The binder covers a patch of the putative DNA-binding protein YizB, from Actinomycetes, where helices bearing two tyrosines lie beside a pair of strands and the loop that joins them. The strands present a tryptophan among charged side chains.

Target sequence: MDSDRRGQWLRGVLDICVLALLSKGESYGYQLAQALDAAGVGPIQGGTLYPVLLRLQKTGLVTAQWREGNAGPARKYYRLTDDGHAALRAGGSAWLTFVQPVNDIVTKGVTR

The starting binder, an antibody Fv: VH: QITLKESGPTLVKPTQTLTLTCTFSGFDVDDDDVIISWIRQPPGKALEWLASILGNDKKRYNPSLKSRLTVTKDTSKNQVVLTMTNMDPVDTATYYCARREDEGFDYWGQGTLVTVSS VL: DIQMTQSPSSLSTSVGDRVTITCRASQDIDHNLAWYQQKPGKAPKLLIYDASFLESGVASRFSGSGSGTDFTFTISSLQPEDVATYFCQQSYRWPYTFGQGTKLEIK

A model of the two together, with the target as the first chain:
Amino acid sequence: MDSDRRGQWLRGVLDICVLALLSKGESYGYQLAQALDAAGVGPIQGGTLYPVLLRLQKTGLVTAQWREGNAGPARKYYRLTDDGHAALRAGGSAWLTFVQPVNDIVTKGVTR
Amino acid sequence: QITLKESGPTLVKPTQTLTLTCTFSGFDVDDDDVIISWIRQPPGKALEWLASILGNDKKRYNPSLKSRLTVTKDTSKNQVVLTMTNMDPVDTATYYCARREDEGFDYWGQGTLVTVSS
Amino acid sequence: DIQMTQSPSSLSTSVGDRVTITCRASQDIDHNLAWYQQKPGKAPKLLIYDASFLESGVASRFSGSGSGTDFTFTISSLQPEDVATYFCQQSYRWPYTFGQGTKLEIK
Repeated sequence: MDSDRRGQWLRGVLDICVLALLSKGESYGYQLAQALDAAGVGPIQGGTLYPVLLRLQKTGLVTAQWREGNAGPARKYYRLTDDGHAALRAGGSAWLTFVQPVNDIVTKGVTR
Repeated sequence: QITLKESGPTLVKPTQTLTLTCTFSGFDVDDDDVIISWIRQPPGKALEWLASILGNDKKRYNPSLKSRLTVTKDTSKNQVVLTMTNMDPVDTATYYCARREDEGFDYWGQGTLVTVSS
Repeated sequence: DIQMTQSPSSLSTSVGDRVTITCRASQDIDHNLAWYQQKPGKAPKLLIYDASFLESGVASRFSGSGSGTDFTFTISSLQPEDVATYFCQQSYRWPYTFGQGTKLEIK
């Protein structure tokens, strides 16, 4: 896949992907990057991911809290707010509705 | 613009107590999103972490120095203060305060050299 | 405490060359490693965090890799302004510990 094309697509959907991952429970930046990579969306660089997290926090869709592990230094954990859950439902539904006809068109072109 | 600046004495006699202050600009020390740390560097040697004050006001100290260290937050002055007792010539170092917002120390003060000698 | 050992302790090479510095942790620290640049008389500057994530505003010629106990820092094409001491730091367990540093010079 052309890395420039992937970057262009990600700028439009990464917010929704992050909200969706956080809907499963709180997480921290490295863990989110790993989850995106495992799902086939990554690899995602910190320079791309952390600005998204900051924007979501500033717009009230996530909150952040430092938490220590039993043996180690603290990590910054993110969780969805009520507004974050609402944004995921609205934005996620809009995306799923939008992508289906795009996939149909592309599939016909690719499988011909 | 975020800045940190260390202040305090540059010369201390053995057995005296060192007090260093880190003054912040560009963010409020009340903000629970950050961790403030004190880190020192003896001339020509590796950096050594001393103490941290976490967003929930919890404190952590280097175990090798714990009995000598106290870190406190002064929200009214937007400052963090380090106190280190019973100074010795081996404690001669540049002392830094540093801020951790994410997974590394992304903002550092300029450092202040503290010399411990008679 | 987790000991961080860097190699080499010093390095002299030419502008345009690839530079590689390694850092070994005395125990598994997963991905919890940062790389710093320090010029004489200056505070350290964060370059890399979480082993491989480039800090904002840092040139793309800098990179990091590794996990567990063995980590690598690379400058793809050395520039004159890269003359400095470089060191790693683990954030896996208290106390935070730093490598002893690698002094980088240009021939």

All structures and binding outcomes here are model predictions, and experiments might show something different. Numbering runs sequentially along each chain, with no antibody scheme. Binder residues are marked heavy or light, and all others belong to the target.

At the start, the light chain lies against Tyr30 and Tyr50 in the helices, Pro73 in the loop and Arg75 just beyond it. The heavy chain meets Trp66, Glu68 and Lys76 on the strands and also reaches Tyr50. Each variant is made from, and compared with, the best design so far, called the incumbent.

Which word fits the predicted binding of the heavy V29A + light F53Y variant: stronger or weaker?

Result: Weaker. Light Phe53, in CDR-L2, rests against Tyr30, Ala33 and Tyr50, while heavy Val29 has no steady contact with the target. The variant cannot be placed on the target reliably, so its contacts are unknown. The added hydroxyl may suit that patch poorly, or the smaller alanine may unsettle CDR-H1. Neither change is kept.

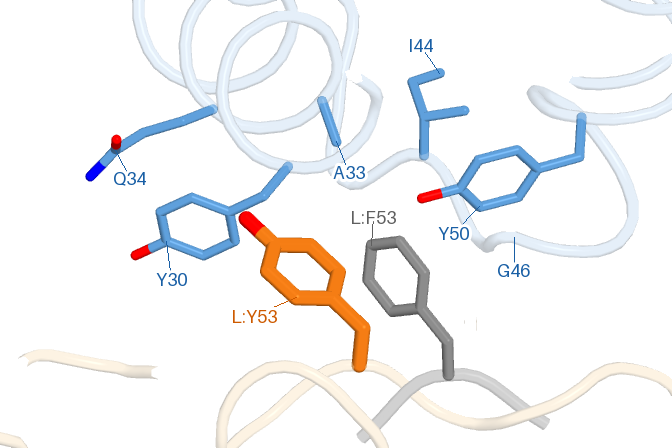
Light F53Y near target Tyr30, Ala33 and Tyr50, with the old side chain gray, the new one orange and target residues blue. In every panel, a dashed line is a polar contact in that particular model; the text counts only contacts that most of the models share.

Where does the light S91W variant land relative to the incumbent?

Result: On par in predicted binding. Light Ser91, in CDR-L3, only grazes Pro73, and the much larger tryptophan does no more. Light Trp94 and light Tyr96 lose their packing against that proline, with no evident net cost. The starting design stays.

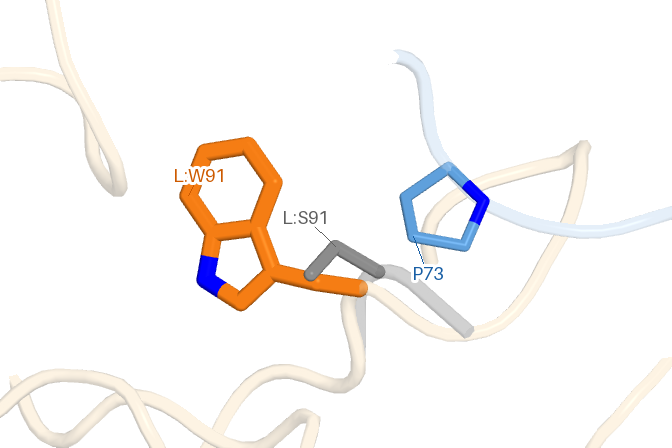
Light S91W beside target Pro73.

Does predicted binding survive heavy E101R intact?

Result: Yes, it is about unchanged. The CDR-H3 glutamate brushes Trp66 and Lys76, and the arginine brushes Tyr50 and Trp66. Such marginal contact may be why reversing the charge matters little. Elsewhere, a hydrogen bond to the Ala74 backbone is traded for one to the Gly46 backbone. The change is not adopted.

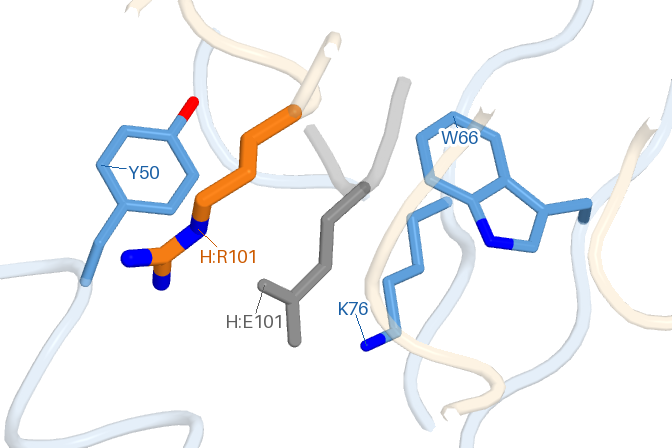
Heavy E101R with target Tyr50, Trp66 and Lys76.

Does heavy E103Q improve modelled binding to the target?

Result: Yes. Heavy Glu103 hardly reaches Tyr50, whereas glutamine settles against it. Next door, heavy Asp102 exchanges packing on Tyr50 for a hydrogen bond and gains a salt bridge to Arg75, although heavy Arg100 loses its bond to the Ala74 backbone. Removing one charge from an acidic run in CDR-H3 plausibly lets a neutral amide lie by the ring and frees the aspartate to find partners. This variant becomes the incumbent.

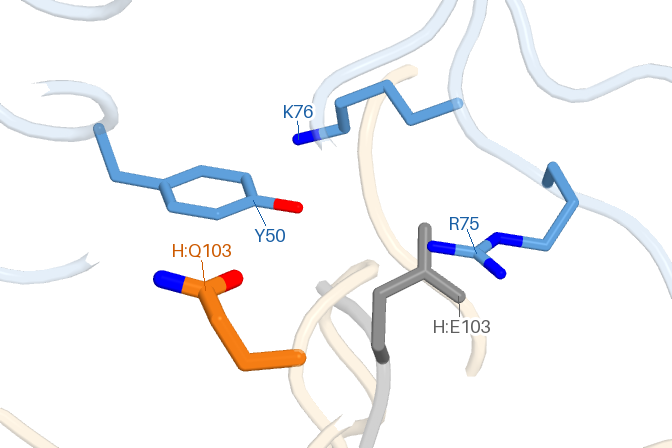
Heavy E103Q with target Tyr50, Arg75 and Lys76.

Will light Y49V + light Y92D let the binder engage the target more strongly?

Result: No, it is predicted to engage less strongly. Light Tyr49, a framework residue, leans on Tyr50, which the shorter valine scarcely reaches. Light position 92 skims the target loop as either tyrosine or aspartate. Heavy Asp102 also loses its salt bridge to Arg75. Poorer cover of Tyr50 is a plausible cause, but the two changes cannot be separated, and both are dropped.

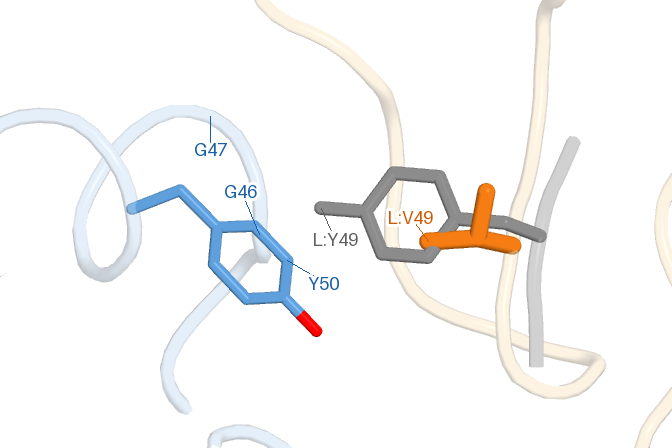
Light Y49V near target Gly46, Gly47 and Tyr50.

True or false: the heavy D102Y + light R93S variant is expected to bind less tightly than the incumbent.

Result: True. Heavy Asp102 hydrogen-bonds to Tyr50 and the Lys76 backbone and pairs with the charge of Arg75. Tyrosine lies against Tyr50 and Lys76 but makes none of those polar links, which suggests that a small acid suits this spot. Light position 93 makes only glancing contact before and after, though its change may contribute. The incumbent stands.

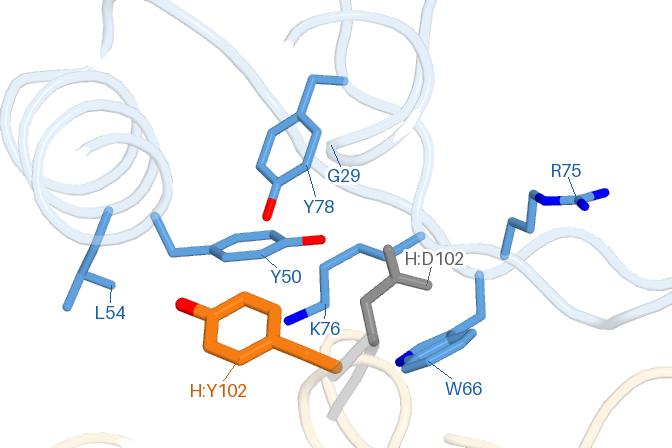
Heavy D102Y among target Tyr50, Trp66, Arg75 and Lys76.

Stronger or weaker: which describes computed binding with light Y49D + light D50E?

Result: Weaker. Light Glu50 preserves the aspartate's packing against Tyr30 and its salt bridge to Arg75. Light Asp49, however, loses the tyrosine's contact with Tyr50, and the CDR-H3 salt bridges to Arg75 and Lys76 disappear. A short acid is probably a poor substitute for a ring here, although this pair does not isolate it. Both changes are discarded.

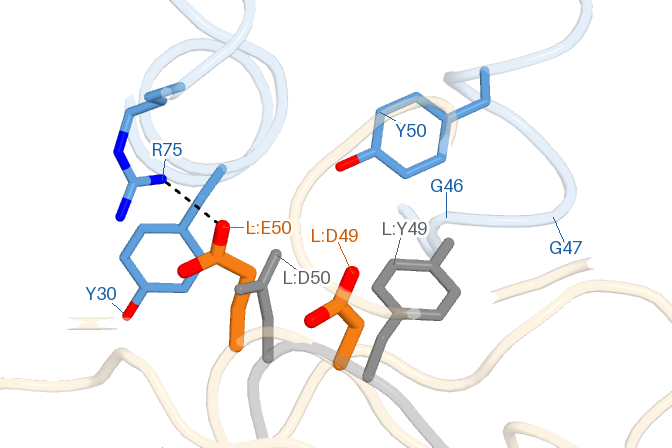
Light Y49D + light D50E with target Tyr30, Tyr50 and Arg75.

Where does light Y49L + light D50W fall against the incumbent in predicted binding?

Result: On par. Light Leu49 maintains contact with Tyr50, so a sufficiently long hydrophobic side chain may stand in for the ring. Light Trp50 gives up the salt bridge to Arg75, but lies against Tyr28 as well as Tyr30 and hydrogen-bonds to Tyr50. Heavy Asp102 also loses its pairing with Arg75. The new contacts appear to offset the lost ones, and the incumbent stays.

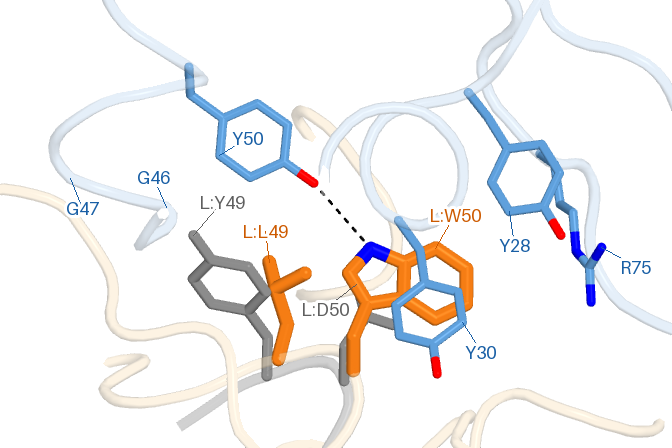
Light Y49L + light D50W with target Tyr28, Tyr30, Tyr50 and Arg75.

Does binding come through light W94M intact?

Result: No, it is predicted to weaken. Light Trp94 covers Gly72 and Pro73 in the target loop, while methionine finds no lasting contact. Light Tyr96 comes away from Pro73 too, and a new salt bridge from heavy Asp33 to Lys76 does not make up the difference. A broad, flat ring likely fits this glycine and proline surface better than a flexible chain. The tryptophan is retained.

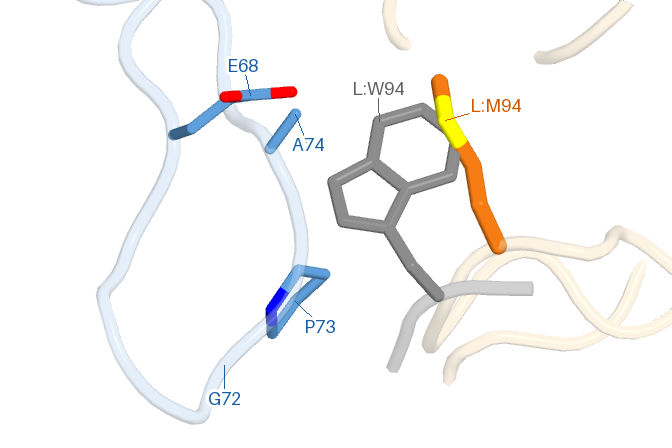
Light W94M near target Glu68, Gly72, Pro73 and Ala74.

Does heavy V34F + heavy R100V improve predicted binding?

Result: No, it makes it worse. Both positions only brush Trp66 before and after, so their own contacts do not explain the result. Heavy Glu101 and heavy Asp102 lose their salt bridges to Lys76 and Arg75, respectively, which hints at an indirect effect on the shape of CDR-H3. Neither change goes forward.

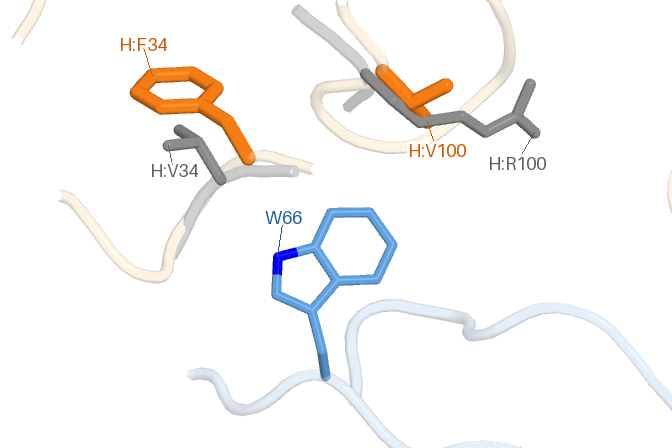
Heavy V34F + heavy R100V beside target Trp66.

Will heavy Q103Y give the binder a stronger hold on the target?

Result: No, the modelled hold is about as strong. Tyrosine rests against Tyr50 as glutamine does, and no other contacts shift. Both are uncharged, consistent with the idea that shedding the original charge matters more here than adding a ring. Glutamine stays.

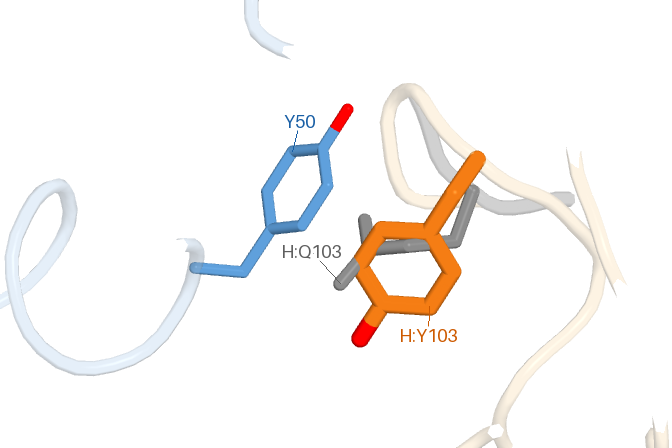
Heavy Q103Y beside target Tyr50.

True or false: heavy D28S + heavy I35M loosens predicted binding relative to the incumbent.

Result: False; it is predicted to bind more tightly. Heavy position 35 contacts Trp66 as either isoleucine or methionine, while heavy position 28 has no steady contact in either form. In the same CDR-H1 loop, heavy Asp33 gains packing against Ala64 and Lys76, although heavy Arg99 now sits near the like charge of Lys76. Unbranched methionine may fit Trp66 more easily, or serine may help the loop settle. Both changes enter the new incumbent, with neither credited alone.

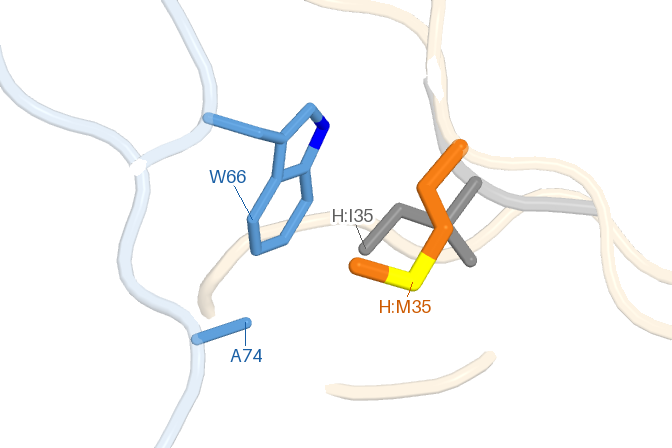
Heavy I35M with target Trp66 and Ala74.

Pick the word for the light N32Q variant's expected binding: stronger or weaker?

Result: Weaker. Light Asn32, in CDR-L1, hydrogen-bonds to Arg75. Glutamine carries the same amide one carbon farther out and makes only faint contact, so the extra length probably misplaces it. A hydrogen bond from light Trp94 to Glu68 is lost too. Asparagine is kept.

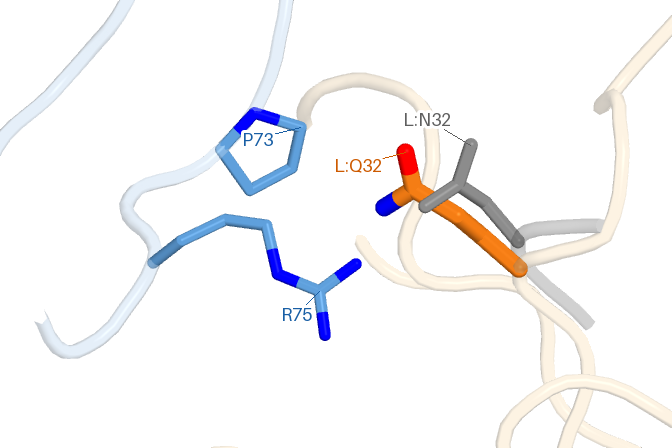
Light N32Q near target Pro73 and Arg75.

Where do the predictions put heavy M35Y + light H31W relative to the incumbent?

Result: Below it. Heavy Tyr35 stays against Trp66 and adds a hydrogen bond to Glu68. Light Trp31 stays against Tyr30 but lacks the histidine's hydrogen bond to Arg75. Meanwhile heavy Asp33 loses its bond to Gln57 and its contact with Ala64. Either larger ring could be displacing its neighbours, and the pair is set aside.

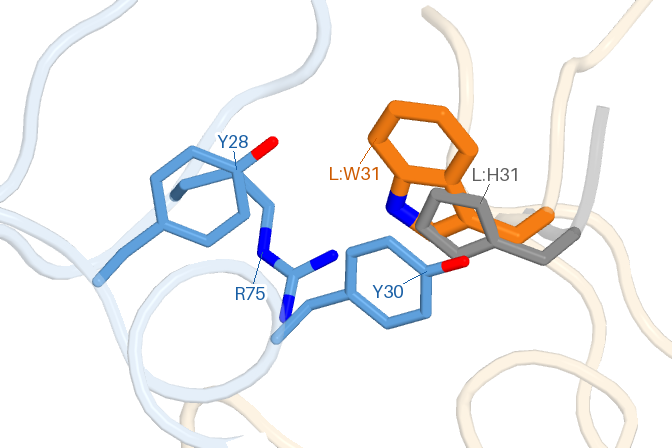
Light H31W with target Tyr28, Tyr30 and Arg75.

Does modelled binding withstand heavy R100M + light N32F?

Result: Yes, it remains about the same. Heavy Met100 lies against Trp66 as the arginine does. Light Phe32 replaces the hydrogen bond to Arg75 with packing against Pro73 and Arg75, which may provide compensation that glutamine could not. Heavy Asp102 loses its polar links, while heavy Gln103 gains a hydrogen bond to the Ala74 backbone. The incumbent is unchanged.

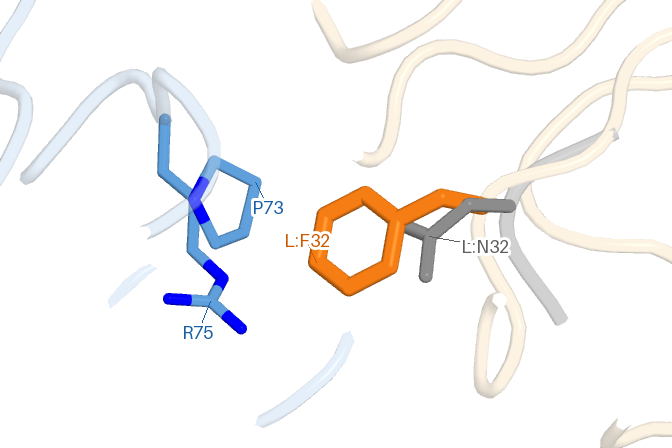
Light N32F beside target Pro73 and Arg75.

Does heavy L54F + light E55Q improve binding to the target?

Result: Yes, according to the prediction. In CDR-H2, heavy Leu54 touches Trp66, and phenylalanine extends that contact to Ala74. Light Glu55 has no steady contact, and glutamine just reaches Gly47. The wider ring plausibly covers the strands better, but removing a light-chain charge may also help. Both changes are carried into the new incumbent.

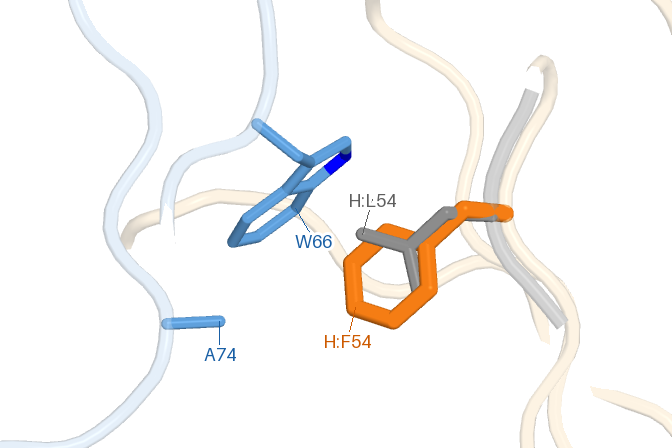
Heavy L54F with target Trp66 and Ala74.

Will heavy M35L let the binder engage more strongly?

Result: No, it is predicted to engage about as strongly. Leucine sits against Trp66 just as methionine does, with no contacts altered elsewhere. Either medium-sized hydrophobic side chain seems to serve, and methionine remains.

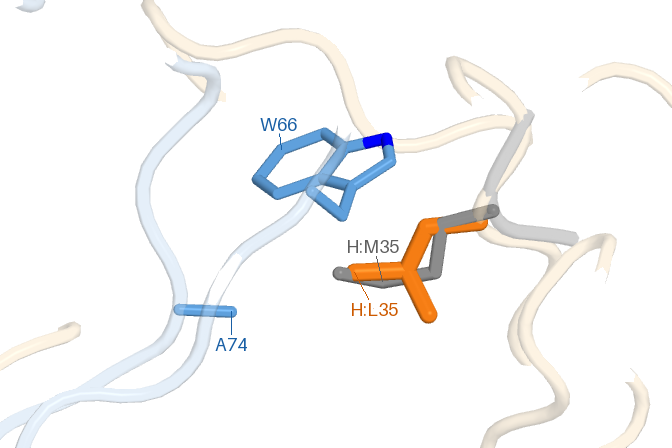
Heavy M35L near target Trp66 and Ala74.

True or false: the heavy R99W + light S91W variant binds less tightly than the incumbent in the model.

Result: True. Heavy Trp99 removes the positive charge near Lys76 but hardly touches that residue. Light Trp91 presses against Pro73 and Arg75, where serine only grazes the proline. These contacts look favorable and do not explain the loss. Light S91W alone is neutral in the starting design, which casts some suspicion on heavy R99W, but the background differs. Neither is kept.

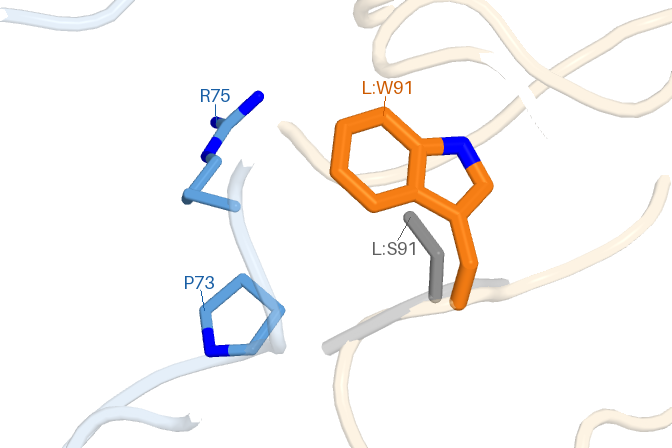
Light S91W with target Pro73 and Arg75.

The best design overall carries heavy D28S + I35M + L54F + E103Q and light E55Q. Its predicted binding is far better than that of the start, and its interface is modelled with confidence.

Final sequence: VH: QITLKESGPTLVKPTQTLTLTCTFSGFSVDDDDVMISWIRQPPGKALEWLASIFGNDKKRYNPSLKSRLTVTKDTSKNQVVLTMTNMDPVDTATYYCARREDQGFDYWGQGTLVTVSS VL: DIQMTQSPSSLSTSVGDRVTITCRASQDIDHNLAWYQQKPGKAPKLLIYDASFLQSGVASRFSGSGSGTDFTFTISSLQPEDVATYFCQQSYRWPYTFGQGTKLEIK

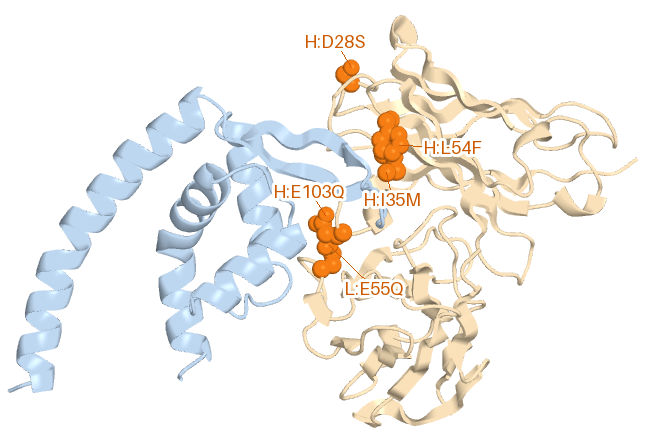
The whole final complex, with the target pale blue, the binder pale orange and side chains that differ from the start as orange spheres.

What does this target want from a binder?

On the strands, the predictions favor hydrophobic cover for Trp66: methionine or leucine at heavy 35 and phenylalanine at heavy 54, though the gains at both positions come with a second change. Complementary charges surround that patch. Heavy Lys58 and heavy Arg60 pair with Glu68, heavy Glu101 with Lys76, and heavy Asp102 and light Asp50 with Arg75. Heavy Asp33 adds hydrogen bonds, including one to Gln57.

On the helices, they favor uncharged packing partners for Tyr50, namely glutamine or tyrosine at heavy 103 and tyrosine, or perhaps leucine, at light 49, with light Phe53 against Tyr30 and Ala33. Near the loop, they favor tryptophan at light 94, which ends up hydrogen-bonded to Glu68, and a residue at light 32 that either bonds to Arg75 or lies firmly against it.

The predictions argue against methionine at light 94 and glutamine at light 32. From paired changes, they also caution against short side chains at light 49 and bulky rings at heavy 35, 99 and 102. Giving up a polar link to Arg75 usually accompanies weaker predicted binding, and at best breaks even when new aromatic packing takes its place.